The target is the lactone biosynthesis protein MmfL from Streptomyces.

Target sequence: MLSDADRVADDHFRVTALWHRDHYLGHMNSDVCDPVLLAETARQAAIHLSHRFYGVPFGHPFVMHELTVDLDTPLPGLSADAPPVTLETRFHRQGEGRRIVTTMESVVDVGGRRLGRARVRWAVLDPRRYALLRKRAVTAASPGAVGGDAAPLAPSRVGHRLDRDVLLAADPAHPGQWWLRLDPRHPVLFDHPSDHIPGMALVEAFRQMSTVLAQDAPAAGASARRHPSALSVAFTSFGELDLPVRLTAEPADDEEAVPGAVLLLRAVQAERELAHARVRHPALHGTRSRQEAAC

Starting minibinder: MIKLYKTEVDLSDLDDDNDKGLDILEKVAEYFDELFEKAKKNGNKYVYFQLNEDTIDVVIDNEEKSKEYAKKIEKKLKKEMS

Backbone model:
Amino acid sequence: MLSDADRVADDHFRVTALWHRDHYLGHMNSDVCDPVLLAETARQAAIHLSHRFYGVPFGHPFVMHELTVDLDTPLPGLSADAPPVTLETRFHRQGEGRRIVTTMESVVDVGGRRLGRARVRWAVLDPRRYALLRKRAVTAASPGAVGGDAAPLAPSRVGHRLDRDVLLAADPAHPGQWWLRLDPRHPVLFDHPSDHIPGMALVEAFRQMSTVLAQDAPAAGASARRHPSALSVAFTSFGELDLPVRLTAEPADDEEAVPGAVLLLRAVQAERELAHARVRHPALHGTRSRQEAAC
Amino acid sequence: MIKLYKTEVDLSDLDDDNDKGLDILEKVAEYFDELFEKAKKNGNKYVYFQLNEDTIDVVIDNEEKSKEYAKKIEKKLKKEMS
Repeated sequence: MLSDADRVADDHFRVTALWHRDHYLGHMNSDVCDPVLLAETARQAAIHLSHRFYGVPFGHPFVMHELTVDLDTPLPGLSADAPPVTLETRFHRQGEGRRIVTTMESVVDVGGRRLGRARVRWAVLDPRRYALLRKRAVTAASPGAVGGDAAPLAPSRVGHRLDRDVLLAADPAHPGQWWLRLDPRHPVLFDHPSDHIPGMALVEAFRQMSTVLAQDAPAAGASARRHPSALSVAFTSFGELDLPVRLTAEPADDEEAVPGAVLLLRAVQAERELAHARVRHPALHGTRSRQEAAC
Repeated sequence: MIKLYKTEVDLSDLDDDNDKGLDILEKVAEYFDELFEKAKKNGNKYVYFQLNEDTIDVVIDNEEKSKEYAKKIEKKLKKEMS
């Protein structure tokens, strides 16, 4: 995915990427790339730059706090020649000692055109601290009725072709809510061992939820097949691989962090929030738009 | 019904930038093992303890049990921090 990275000045970098049709979850169903591909590109850039230019040791866990993509213009499709993708990045560090939090802010250019921004915020933990934060004791729950036997959505409902790429399962008892469906053998989402739910699995689940909701919207049309134009994910807790995750959606109540956000999506496990997302989607209209129309 | 209870002790007051802070967290994590085994012996079907940056999350079968175990953890943590 990443092809080059250069230091331009202190805390300023230029990262180049090449996107192919089969890169990351196979983002191939339209003339427009899925913003999750950009989110993954930004995440990989943040990790690479940290190791190469900030001396972060390999094997130290990166704990994601935020992953945001915000597009002014849709990403181009991958059916054409693959133009270079450039992230012009800036690092900011806050805090002291083991409480340092790093933010990478990026401007995204594709083929020389500015398309939007990406932001990644994370902490790097030493392995001893990580082991303590991962200390848990769990009596295994029966997953049968809570997620293990739930029917997956059809791949086309979530913008995919393959059943293994579907991360949503229906909850017949609660229409409009879903269970997270995760295959630990998934070649992309589990391309390396993990003792917790990968943050990118939650990002993709939130994207799939936004696609389902866009398809079901009253004014759905060609826009229902488009991707969100902004997706901002905040990660709040580690997700355990052996416990069910409930996925919920409600209207966004705050547009300050993501201008024009219409959805607030949540992932909850054992009554703990794992992550939430604010989403702007061209096929969806928020409470604010509905309110203005009624006046 | 499963209910989350968060401890009232704020872990942000703990200086964990050095081995002393990590030693305290390790003792609390060892105490999780003791409480887990007690809960299993009592027949609790759902038990989960999670150490976060600021708080400790406790989820056991019901809110009353979660609060009880959270108070035990808070007492242990205050003792180790003193």

All structures and binding effects here are computed rather than measured, so they may be mistaken.

Problem: The starting binder is the first parent sequence. What does Y46F, in one of its loops, do?

Solution: Predicted affinity is much higher, and Y46F is kept. Tyr46 only grazes the target, whereas Phe46 rests against the target's Leu243 and Ala270. Losing the hydroxyl probably lets the ring settle on this nonpolar patch. The binder's Ile2 and Val59 also gain contacts.

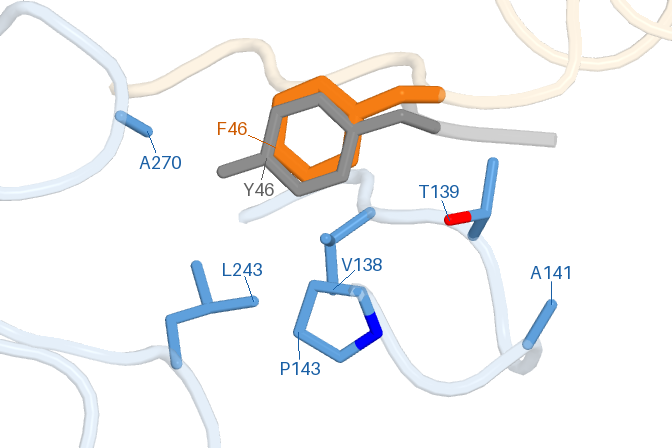
Y46F, with the old side chain in gray, the new one in orange and target residues, including Leu243 and Ala270, in blue. Here and below, any dashes link polar atoms that lie close in one sampled model; some don't hold up in repeat predictions, and the text doesn't count them.

Problem: How does F49Y, in the binder's second strand, compare with the new parent sequence?

Solution: This variant is predicted to bind worse and is dropped. Phe49 makes a backbone hydrogen bond with the target's Ala137, but Tyr49 merely brushes Arg136 and Ala137. The added hydroxyl may nudge the strand out of alignment. The binder's Ile2 and Leu4 also lose contact with target Glu271.

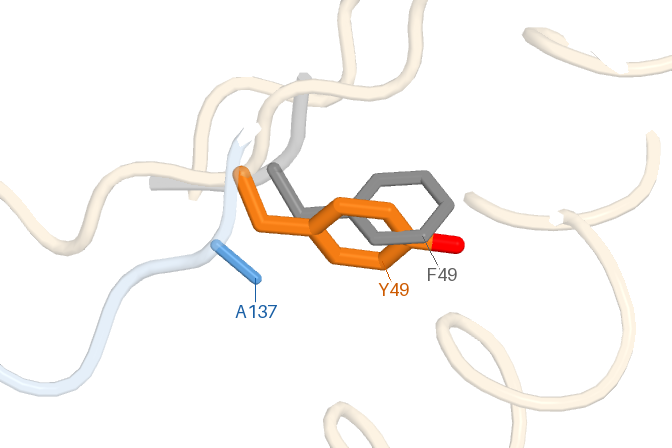
F49Y beside the target's Ala137.

Problem: What follows from L22E, in the binder's first helix?

Solution: The modelled interaction gets weaker, so Leu22 stays. Leucine lies against the target's Arg98, Arg128, Arg129 and Leu132. Glutamate forms salt bridges with Arg98 and Arg129, yet these apparently do not make up for leucine's nonpolar fit. Arginine has a hydrocarbon stem, so an arginine-rich surface need not favor an acid everywhere.

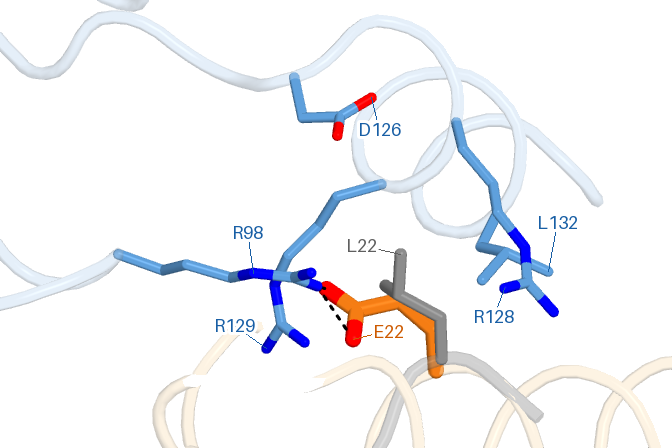
L22E with the target's Arg98, Arg128, Arg129 and Leu132.

Problem: How does the binder fare with the loop replacement K45M?

Solution: Predicted affinity is lower, and Lys45 is retained. Lysine has only marginal contact with the target's Thr139, while Met45 hydrogen-bonds to it through the backbone. That apparent gain leaves the outcome unexplained.

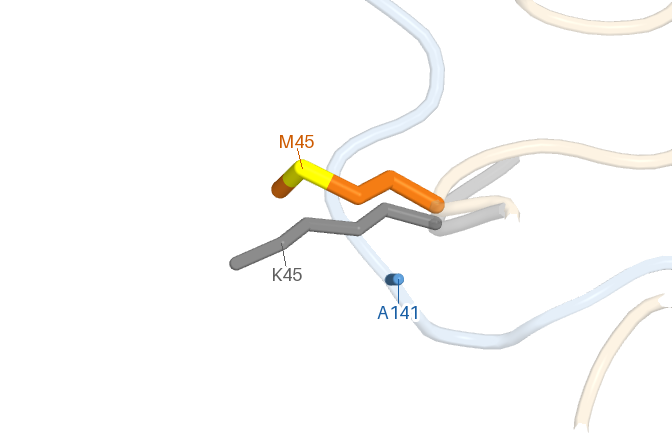
K45M near the target's Ala141.

Problem: What is the effect of L4F, in a loop near the binder's N-terminus?

Solution: The variant is predicted to bind much more weakly and is set aside. Leu4 touches the target's Glu271 and Arg272, while Phe4 keeps only Arg272. The binder's Ile2, Leu22 and Tyr48 lose contacts too, suggesting that the ring fits poorly and disturbs the wider interface.

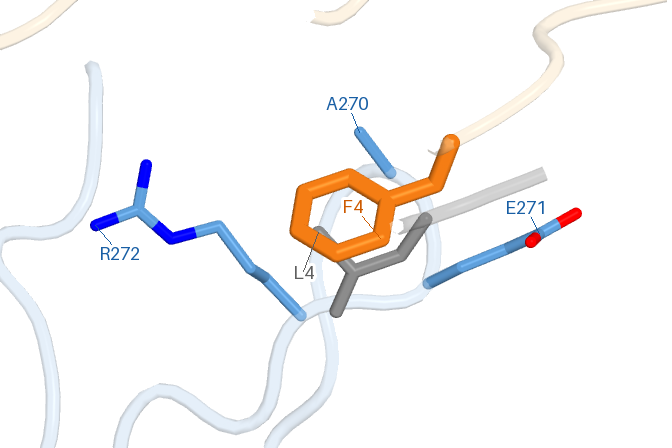
L4F with the target's Ala270, Glu271 and Arg272.

Problem: What happens with D19E, in the binder's first helix?

Solution: Predicted affinity is essentially unchanged, and the parent sequence stands. Asp19 forms salt bridges with the target's Arg98 and Arg128. The longer glutamate keeps only Arg128, and the binder's Asn18 loses a backbone hydrogen bond to Arg98. Either acid seems adequate here.

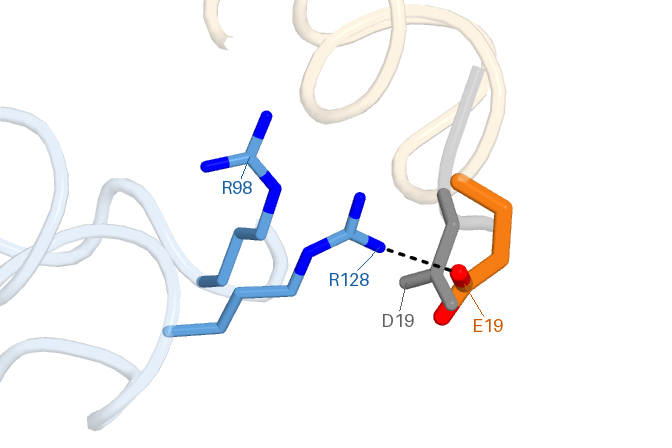
D19E with the target's Arg98 and Arg128.

Problem: What does Q50K do in the binder's second strand?

Solution: The modelled interaction gets stronger, and Q50K joins Y46F in the parent sequence. Gln50 only skims the target. Lys50 forms a salt bridge with the target's Glu240, hydrogen-bonds to the Leu133 backbone and lies against Arg272, while the binder's Asn52 gains a hydrogen bond to target Ser237. Lysine's reach and charged amino group plausibly outweigh its closeness to the target's positive Arg134.

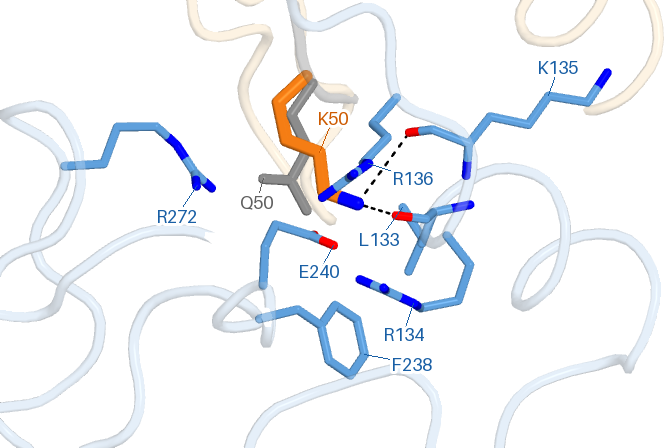
Q50K among target residues including Leu133, Arg134, Glu240 and Arg272.

Problem: How does K6L, in the binder's first strand, affect binding?

Solution: It is predicted to bind more tightly, making Y46F/Q50K/K6L the parent sequence. Lys6 has no lasting target contact, whereas Leu6 leans on the target's Glu271. The binder's Glu8 and Asp16 gain salt bridges with target Arg272 and Arg99, respectively, and Asp17 meets Arg98, although Leu4 and Tyr48 lose contacts with Arg272. Removing a positive charge may help the strand settle near that arginine.

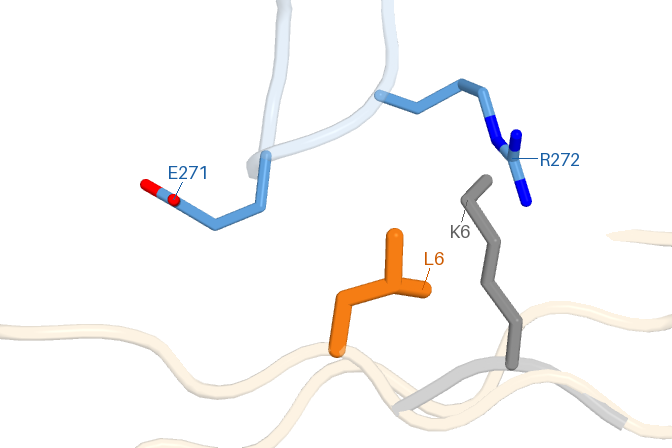
K6L with the target's Glu271 and Arg272, the old binder laid onto the new pose.

Problem: What comes of D17Y, in the loop before the binder's first helix?

Solution: Predicted affinity is far lower, so Asp17 remains. Aspartate nestles against the target's Gly97 and Arg98 and hydrogen-bonds to the Arg98 backbone. Tyr17 bonds to Arg98 through its own backbone and lies against Arg99 and Arg129, but the binder's Leu4, Leu6 and Glu8 lose contacts at Glu271 and Arg272. A small acid probably suits this basic loop better than a bulky ring.

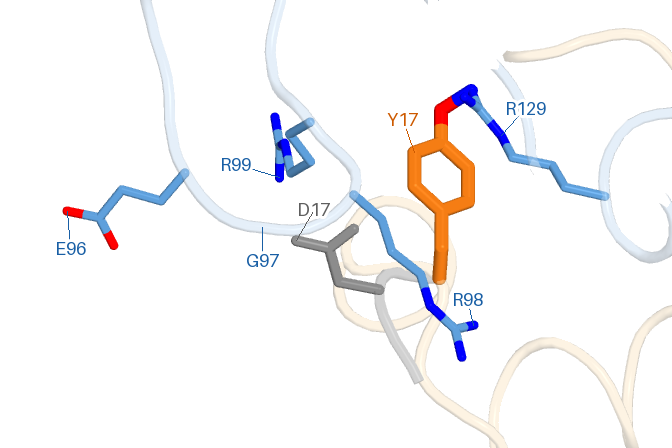
D17Y beside the target's Gly97, Arg98, Arg99 and Arg129.

Problem: How does D54L, in the loop after the binder's second strand, turn out?

Solution: The modelled interaction gets much weaker, and the replacement is discarded. Asp54 forms a salt bridge with the target's Arg99, while Leu54 finds no steady partner. The binder's Leu4, Leu6 and Glu8 lose contacts as well, so the charge pair may help position the whole binder.

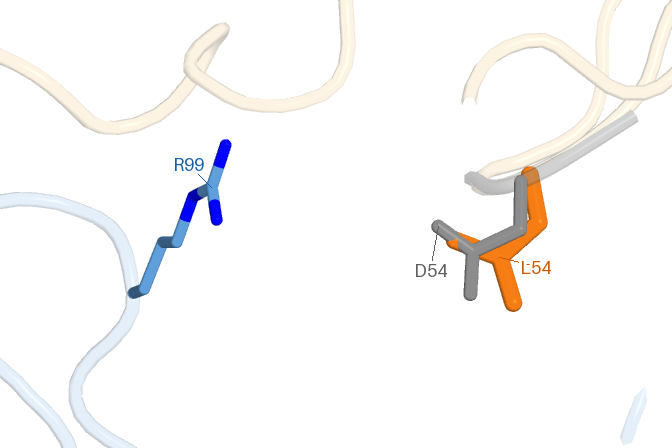
D54L with the target's Arg99.

Problem: With Leu6 now in place, what does K50Q do in the binder's second strand?

Solution: This variant is predicted to bind far worse, so Lys50 stays. In the current parent sequence, lysine hydrogen-bonds to the target's Ser237 and the Phe238 backbone. Glutamine bonds to Arg272 instead, and the binder's Leu4, Leu6 and Glu8 lose contacts. Lysine is favored in both backgrounds despite changing partners, which suggests that its long, charged side chain matters more than any particular bond.

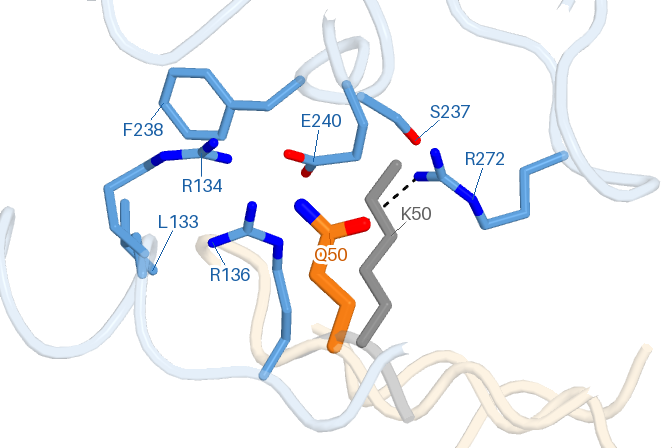
K50Q among target residues including Ser237, Phe238, Glu240 and Arg272.

Problem: What results from L4I, in the binder's N-terminal loop?

Solution: Predicted affinity is much lower, and Leu4 is kept. Leucine now sits against the target's Ala270 and Glu271, whereas isoleucine makes no stable contact. The binder's Leu6, Glu8 and Phe46 also lose contacts, and its Lys3 comes close to the like-charged target Arg272. Taken with L4F, this suggests that the position needs leucine's shape as well as a nonpolar side chain.

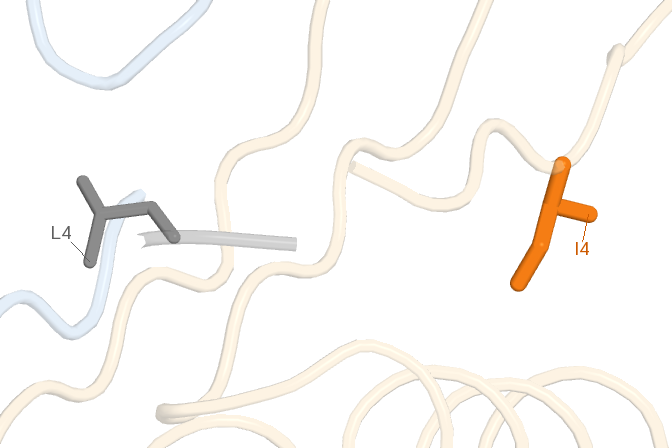
L4I, with the old binder laid onto the new pose and no target residue near enough to draw.

Problem: How does L22Y, in the binder's first helix, compare?

Solution: It is predicted to bind more weakly and is not adopted. Tyr22 keeps leucine's contacts with the target's Arg128, Arg129 and Leu132 but loses Arg98. The binder shifts, and its Leu4, Leu6 and Glu8 lose contacts. Since glutamate also does worse here, a medium-sized nonpolar side chain seems the best fit.

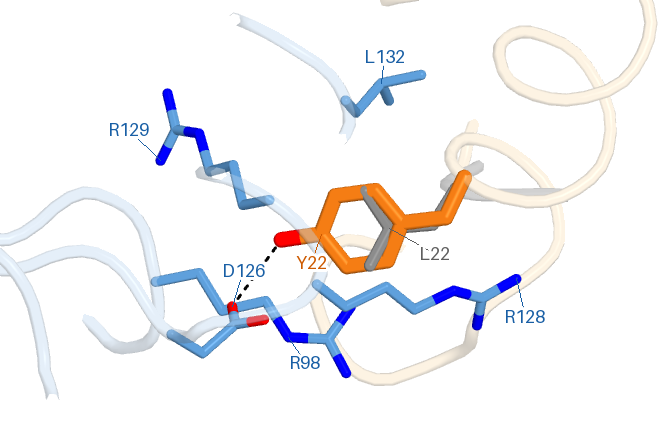
L22Y with the target's Arg98, Arg128, Arg129 and Leu132.

Problem: What is the effect of E8W, in the binder's first strand?

Solution: The modelled interaction gets far weaker, so Glu8 remains. Glutamate forms a salt bridge with the target's Arg272, which tryptophan hardly reaches. The bridge from binder Asp54 to target Arg99 also disappears. The large neutral ring apparently cannot stand in for the negative charge.

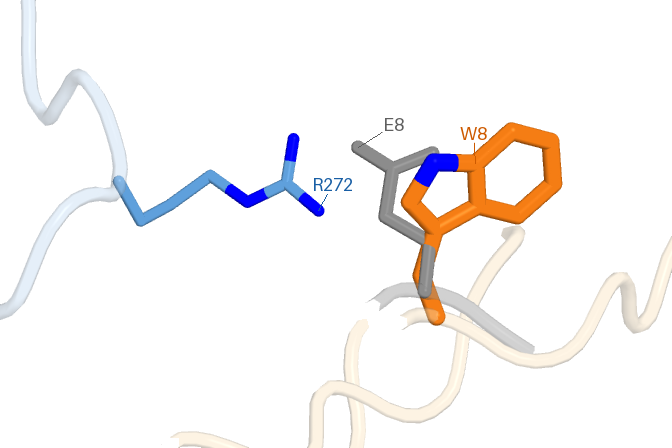
E8W with the target's Arg272.

The best design overall is Y46F/Q50K/K6L. It is predicted to bind far better than the starting binder, and its interface is modelled with confidence.

Final sequence: MIKLYLTEVDLSDLDDDNDKGLDILEKVAEYFDELFEKAKKNGNKFVYFKLNEDTIDVVIDNEEKSKEYAKKIEKKLKKEMS

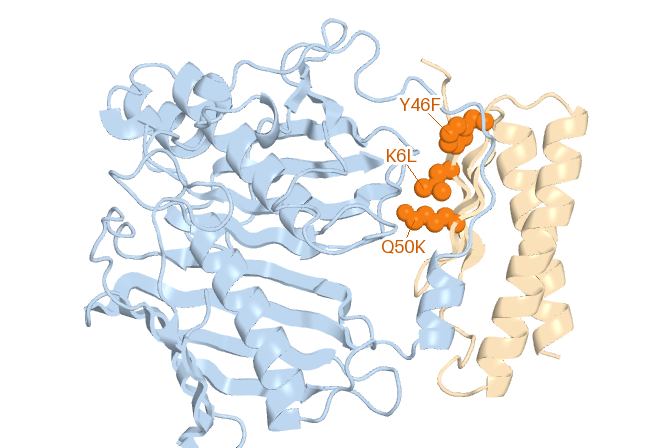
The final complex, with the target in pale blue, the binder in pale orange and side chains that differ from the start as orange spheres.

For this target, the predictions favor a binder strand whose Val47 and Phe49 pair by backbone hydrogen bonds with the target's Thr139 and Ala137. Around that strand, they favor phenylalanine at binder position 46 against target Leu243 and Ala270, and lysine at 50 near Ser237 and Phe238. Leucine is preferred at 4 and 6, beside target Glu271, and at 22, among the arginine stems and Leu132.

The predictions also favor acids facing the target's arginines: binder Glu8 at Arg272, Asp17 beside Arg98, Asp54 at Arg99, and either aspartate or glutamate at 19 for Arg128. Binder Asp16, Asp23, Glu26 and Asp57 form further salt bridges, though no variant tests them.

What the predictions disfavor is replacing the acids at 8, 17 or 54 with large neutral groups, adding a ring hydroxyl at 46 or 49, changing leucine's shape at 4 or 22, or putting methionine at 45. A new salt bridge or hydrogen bond does not by itself raise predicted affinity, so each replacement is best judged across the whole interface.